Engineer: An aspartate on a strand, among aromatic rings and loops rich in proline and glycine, marks this site. It belongs to a YbhB/YbcL family Raf kinase inhibitor-like protein from Streptomyces, and our design is a 68-residue minibinder.

Target: MTAIELTSGMFADHEEIPRRHTGEGEDVSPSLTWSRVPDGTSELVLLCEDPDAPGGSFLHWLVTGIDPRSSGVAEGERPPGGQEWPNGFGRVGWGGPMPPPGHGTHRYFFRLWAVSESLPLHGKPTVDAVHRAVKGRELASGLLVGTYQR

Starting binder: PPPYPPIDSEEYVEIFSDFLFELLKELPPERRERILRRYLRYYGRKYGRFIRRAIRRFRRRLRRYRRR

Predicted complex (target, then binder):
């Protein structure tokens, strides 16, 4: 399995996401940079999820249809060519960390997949629906983990 | 640090209500309601009744705070 390199200019892997990108701040999406997308990729799919949420894995950002030749996205912008979907808060696009008191440090998994065909998603996809749709279509993946605590 | 009480406890409802008050008391109404909806969704169906109770307590306290 080929590994995509996924990084952010705003935080290092397993390091704290700046308050600016959280629901406690300006709630602006972080910048991301990626490379090593395989030839033959139909599109990229970006998912940010919080598996530590009390109600189960929480969807913070879902973007499909990202241009496979792109190499990143600037802070506050939509990934090139991408379609943003409703997040767990009910808004389209990025909804940043907002951990409640007493829950400690949460992990925010930024997953980027290179897929061989469009995912059959509709409506308000859940985290599980995204993972199920990727199965059998994944050519490569990358992971970046950010943290945040109240 | 000591652990927080369970989310489905009256102790947590009070703690969360106090947290909401400090976070939201100076915000405009539209912004307050947006944040409350986000927390309710974040806790999901499992804990929703406890969080709604905390929100109700917060709103009662907020009304008293804003009274002349």
């Amino acid at each position: 399995m080929t590994a995509i390199e996924l990084t952010s200019g705003m935080f290092a892997d397993h390091e704290e996401i700046p308050r600016r990108h959280t629901g406690e701040g300006e709630d602006v999406s972080p910048s991301l940079t990626w490379s090593r997308v395989p030839d033959g990729t139909s599109e990229l799919v970006l998912l940010c999820e919080d598996p530590d949420a009390p109600g189960g894995s929480f969807l913070h950002w879902l973007v499909t249809g990202i241009d496979p030749r792109s190499s990143g996205v600037a802070e506050g912008e939509r990934p090139p060519g991408g379609q943003e979907w409703p997040n767990g808060f009910g808004r389209v696009g990025w909804g940043g960390p907002m951990p409640p008191p007493g829950h400690g440090t949460h992990r925010y998994f930024f997953r980027l997949w290179a897929v061989s065909e469009s995912l059959p998603l509709h409506g308000k996809p859940t985290v599980d629906a995204v993972h199920r749709a990727v199965k059998g279509r994944e050519l490569a993946s990358g992971l970046l983990v950010g943290t945040y605590q109240r | 640090p000591p652990p927080y009480p369970p989310i489905d406890s009256e102790e947590y409802v009070e703690i969360f209500s106090d947290f909401l008050f400090e976070l939201l008391k100076e915000l405009p109404p539209e912004r307050r309601e947006r944040i409350l909806r986000r927390y309710l969704r974040y806790y999901g169906r499992k804990y929703g009744r406890f969080i709604r109770r905390a929100i109700r307590r917060f709103r009662r306290r907020l009304r008293r705070y804003r009274r002349r």

Analyst: That is the target's Asp50, which hydrogen-bonds to Tyr42 on the binder's second helix. All structures and outcomes here come from computation, with no experimental measurement behind them. Each mutant is compared with the parent, the best design so far.

Engineer: What happens with Ile7 to Val, Arg38 to Lys, Tyr42 to Leu and Tyr47 to Ile in the binder?

Analyst: The mutant ranks worse, with no reliable placement on the target. In the parent, Ile7 touches target His103, Arg38 pairs with target Asp27, and Tyr47 rests on target Pro54. Tyr42 hydrogen-bonds to the target's Asp50 and His106, which leucine cannot do. That may matter, but the four effects are inseparable.

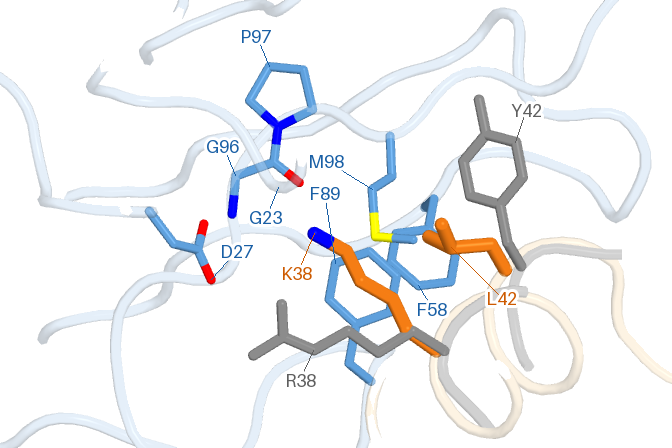
Tyr42 to Leu and Arg38 to Lys, overlaid on the parent's pose near Asp27, Phe58 and Phe89, with old side chains gray, new ones orange and target residues blue. Dashes in these pictures mark polar contacts in a single prediction; the text counts only contacts that most of the models share.

Engineer: And Arg38 to Lys alone?

Analyst: It ranks worse too, and its pose is uncertain. Besides its salt bridge, this second-helix arginine lies against the target's Phe89 and Met98. Lysine keeps the charge, so charge alone seems insufficient here.

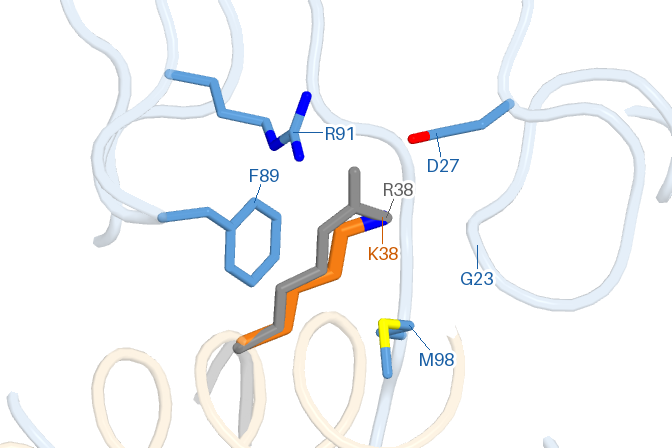
Arg38 to Lys, overlaid on the parent's pose beside target Asp27, Phe89 and Met98.

Engineer: What about Pro3 to Glu?

Analyst: The ranking is essentially unchanged, and the parent stays. Neither side chain, in the binder's opening loop, makes lasting contact with the target.

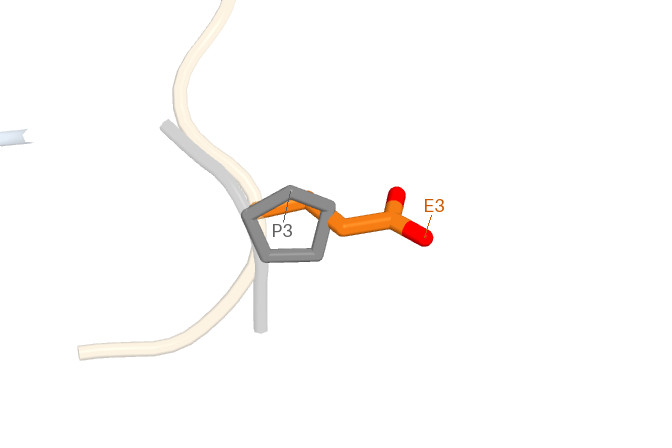
Pro3 to Glu, with no target residue near enough to draw.

Engineer: How do Arg38 to Met and Tyr43 to Leu fare together?

Analyst: The pair ranks worse, without a dependable pose. Methionine gives up the salt bridge to target Asp27, while leucine replaces a second-helix ring lying on the target's Pro54 and Pro100. Either or both could be responsible.

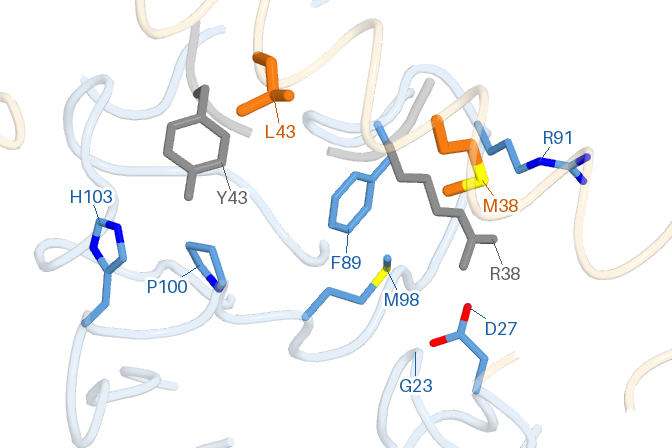
Arg38 to Met and Tyr43 to Leu, overlaid on the parent's pose near target Asp27, Phe89 and Pro100.

Engineer: And Tyr12 to Lys?

Analyst: That ranks worse, and the binder's placement becomes unclear. From the first helix, Tyr12 hydrogen-bonds to the backbone of target Pro101. A flexible, charged lysine probably substitutes poorly for a rigid ring beside that proline loop.

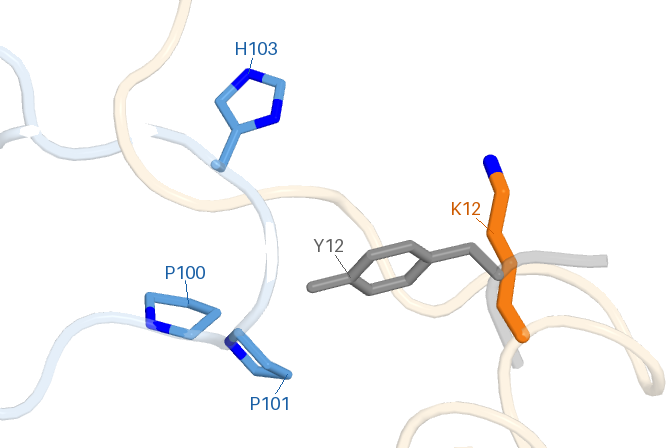
Tyr12 to Lys beside target Pro100, Pro101 and His103.

Engineer: What comes of Ile7 to Leu, Phe19 to Tyr, Arg31 to Lys and Arg38 to Met?

Analyst: This mutant ranks better and becomes the parent. Leu7, in the opening loop, keeps target His103 and adds target Pro54 and Pro100. On the first helix, Tyr19's new hydroxyl hydrogen-bonds to target Glu24. Lys31, like the arginine before it, has no persistent partner.

Met38 loses the salt bridge but lies against the target's Gly23, Phe89 and Met98, and removes a positive charge near target Arg91. Binder Arg34 gains hydrogen bonds to the backbone of target Gly23 and Gly25, and binder Leu23 meets target Glu24. No single replacement can take the credit.

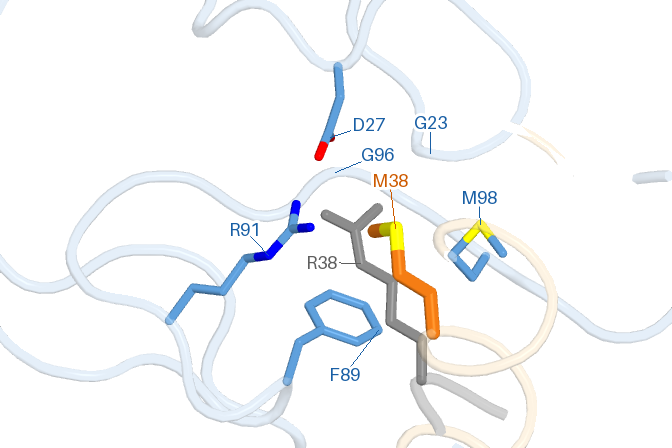
Arg38 to Met among target Gly23, Asp27, Phe89, Arg91 and Met98.

Engineer: From there, what about Leu23 to Met, Arg34 to Ser, Arg37 to Met and Tyr42 to Phe?

Analyst: They rank far worse, with no trustworthy pose. Phenylalanine lacks the hydroxyl that reaches the target's Asp50 and His106, and serine cannot reproduce Arg34's salt bridge to target Asp27. Those seem likelier causes than altering Leu23's packing or Arg37, which has no stable target contact, but none is isolated.

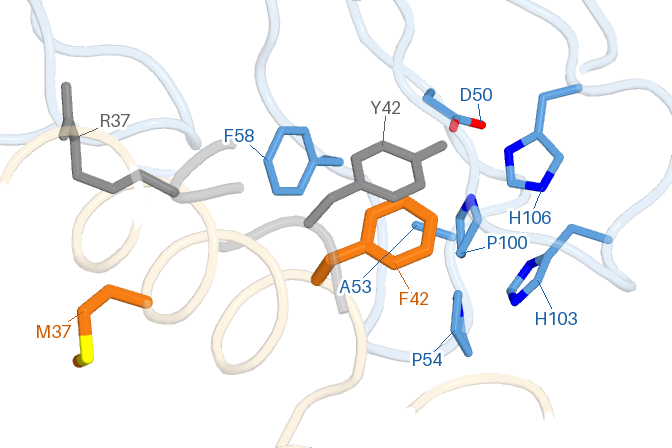
Tyr42 to Phe and Arg37 to Met, with target Asp50, Phe58 and His106.

Engineer: And Tyr19 to Glu, Leu23 to Lys, Arg34 to Gln and Met38 to Gly?

Analyst: Far worse is how that combination ranks, and its position is unresolved. Glu19 would put a negative charge beside target Glu24, Gln34 cannot form a salt bridge, and Gly38 has no side chain to cover target Phe89 and Met98. Leu23's packing is altered too, so the blame may be shared.

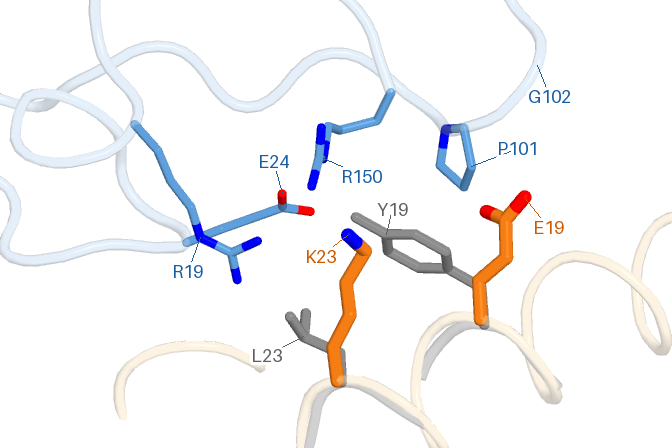
Tyr19 to Glu and Leu23 to Lys, overlaid on the parent's pose near target Glu24, Pro101 and Arg150.

Engineer: What does Arg34 to Gln do by itself?

Analyst: It ranks worse. On the second helix, glutamine only grazes target Arg91, losing the bonds to the target's Gly23, Gly25 and Asp27. Binder Tyr39 also loses a hydrogen bond to target Glu24. Arginine's long reach and charged tip apparently suit this acidic loop, despite Arg91 nearby.

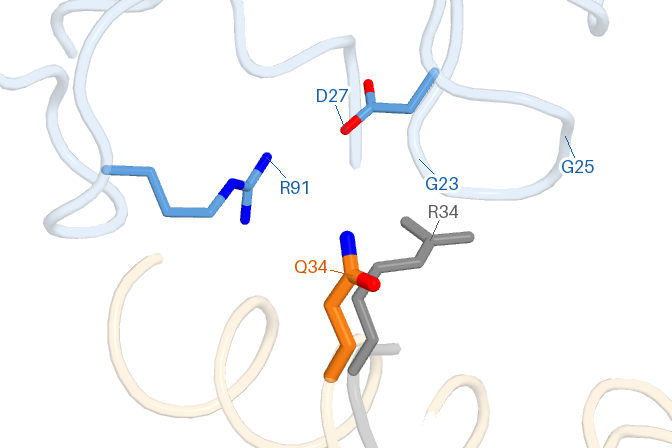
Arg34 to Gln near target Gly23, Gly25, Asp27 and Arg91.

Engineer: How about Lys25 to Arg?

Analyst: The mutant ranks far worse and has no convincing pose. Lys25, on the first helix, has no regular target partner, so the contacts leave this unexplained.

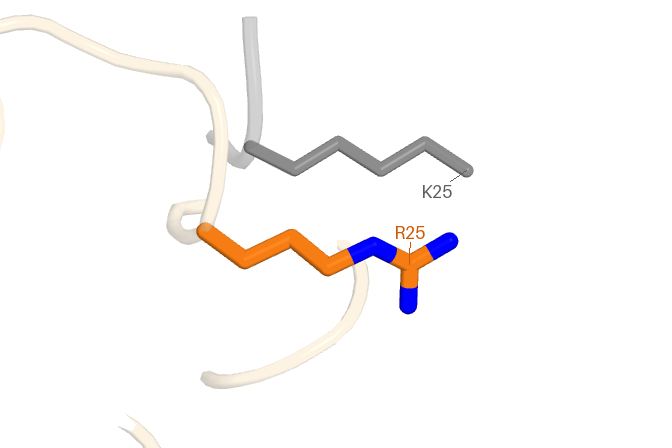
Lys25 to Arg, with no target residue within drawing range.

Engineer: And Arg41 to Ala?

Analyst: That ranks better, so Ala41 is carried forward. This second-helix position still touches target Phe89. Binder Met38 now also reaches target Asp27 and Gly95, and binder Tyr39 leans on target Glu24. The smaller side chain may let the helix settle closer.

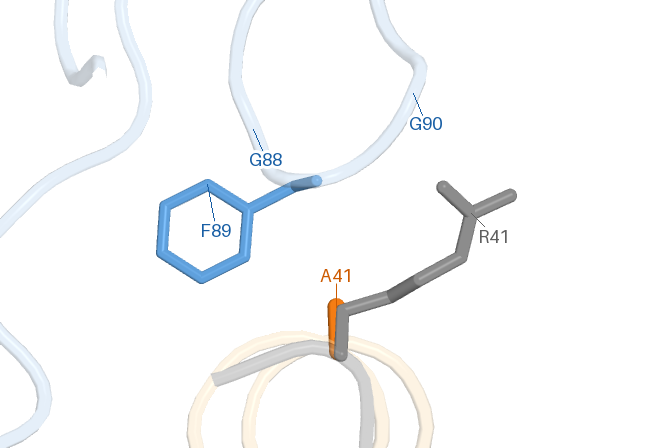
Arg41 to Ala beside target Gly88, Phe89 and Gly90.

Engineer: What follows from Tyr43 to Leu with Arg45 to Pro?

Analyst: Together they rank better, giving a new parent. Tyr43 was touching only target Pro100, whereas Leu43 also meets target Pro54, a nonpolar surface suited to leucine. Pro45, in the loop after the second helix, brushes target Gly55 where arginine had no steady partner. Binder Lys46 gains target Pro54, though Tyr42 leaves target Phe89.

Either replacement could drive the gain. Met38 and Leu43 ranked worse together in the starting design, so their surroundings evidently matter.

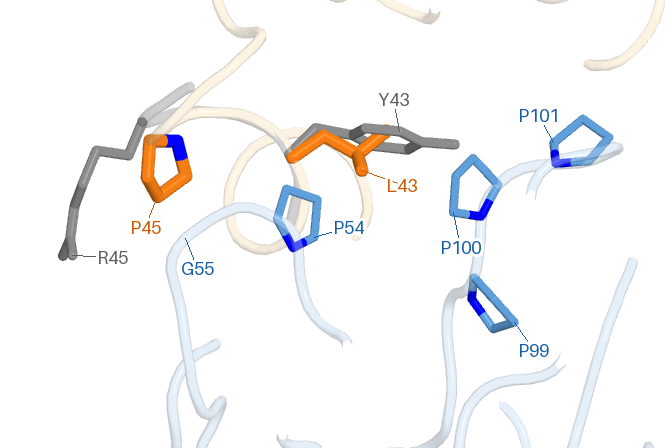
Tyr43 to Leu and Arg45 to Pro near target Pro54, Gly55 and Pro100.

Engineer: And Tyr19 to Trp with Tyr47 to Glu?

Analyst: This mutant ranks far worse. Trp19 touches the target's Pro101 and Arg150 but lacks tyrosine's hydrogen bonds to target Glu24 and Arg150. On the third helix, Glu47 scarcely reaches target Pro54, where the ring used to rest. Binder Tyr39 and Lys46 lose contacts too. Both replacements plausibly contribute.

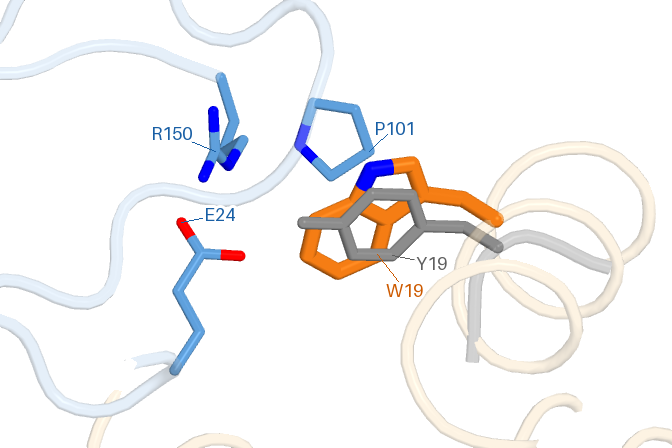
Tyr19 to Trp beside target Glu24, Pro101 and Arg150.

Engineer: What about Met38 to Arg, restoring the starting residue?

Analyst: It ranks far worse. The salt bridge to target Asp27 returns, but so does the like charge near target Arg91, and packing against target Gly23 and Gly95 disappears. Binder Tyr19 and Leu23 also stop resting on target Glu24. This isolates position 38: in this parent, neutral packing seems worth more than the salt bridge.

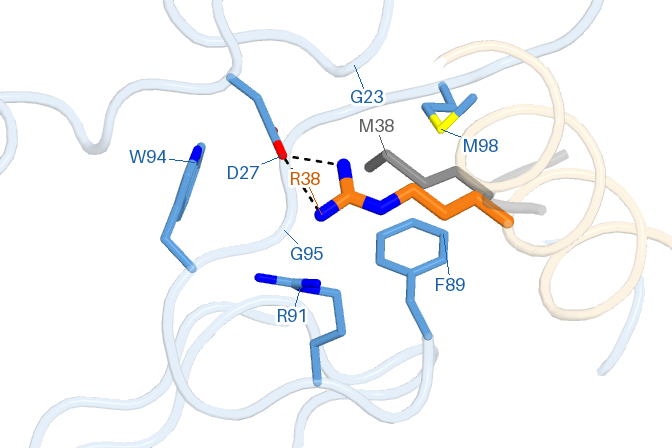
Met38 to Arg among target Gly23, Asp27, Phe89, Arg91 and Met98.

Engineer: And Leu43 to Pro?

Analyst: Proline ranks worse. It only skims the target's Pro54 and Gly55 and no longer covers target Pro100, while binder Lys46 loses target Pro54. Gains at binder Leu7 and Tyr42 do not appear to compensate. Proline may also distort the end of the helix.

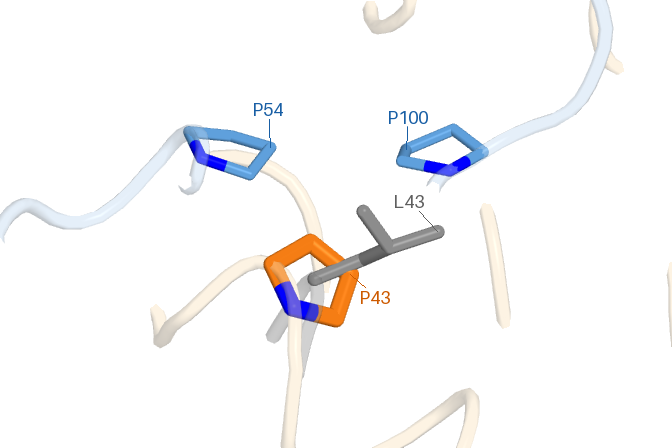
Leu43 to Pro beside target Pro54 and Pro100.

Engineer: How do Tyr4 to Leu and Arg34 to Asn compare?

Analyst: They rank worse than the parent. Leu4, in the opening loop, keeps the contacts with target Pro101 and Gly102. Asn34 hydrogen-bonds to target Arg91 but gives up the target's Gly23, Gly25 and Asp27, and binder Lys31 loses a salt bridge to target Glu26. Given the glutamine result, position 34 is the likelier cause.

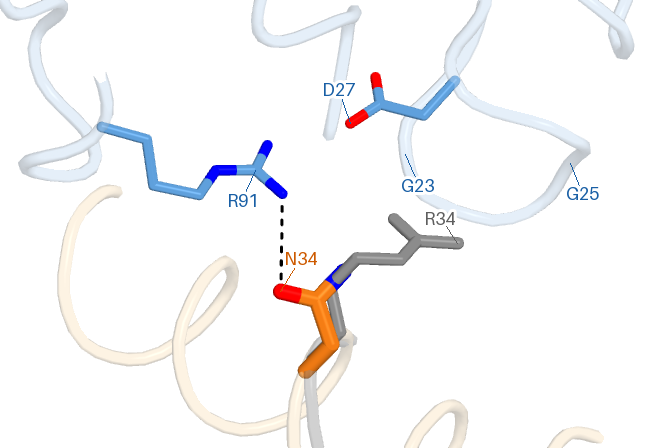
Arg34 to Asn near target Gly23, Gly25, Asp27 and Arg91.

Engineer: Which design comes out best overall?

Analyst: The one carrying Leu7, Tyr19, Lys31, Met38, Ala41, Leu43 and Pro45. It ranks far better than the start, with a confidently predicted interface.

Final binder: PPPYPPLDSEEYVEIFSDYLFELLKELPPEKRERILRMYLAYLGPKYGRFIRRAIRRFRRRLRRYRRR

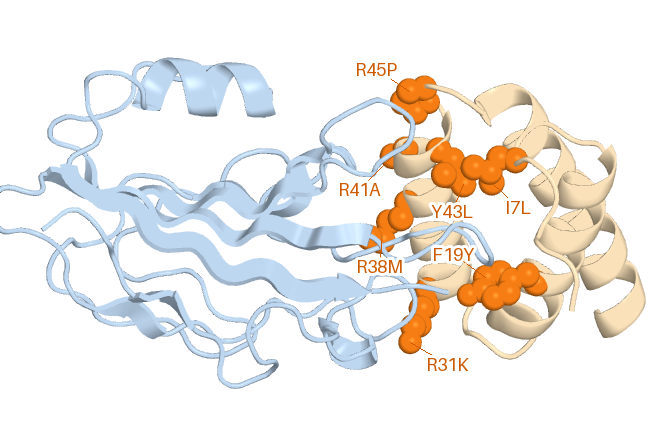
The whole final complex, with the target pale blue, the binder pale orange and side chains differing from the start as orange spheres.

Engineer: So what does this target want from a binder?

Analyst: The predictions favor hydrogen bonds set within close packing. Binder Tyr42 reaches the target's Asp50 and His106, and Tyr19 links its Glu24 and Arg150, although neither was replaced alone. Binder Tyr12 holds the backbone of target Pro101, and Arg34 grips the target loop from Gly23 to Asp27.

Around these, they favor a neutral methionine at binder position 38 against target Phe89 and Met98, a small alanine at 41, and Leu43 and Tyr47 over the target's prolines, with less direct evidence for those two. They argue against removing those tyrosine hydroxyls, shortening Arg34, or placing a positive charge at 38, proline at 43 or arginine at 25.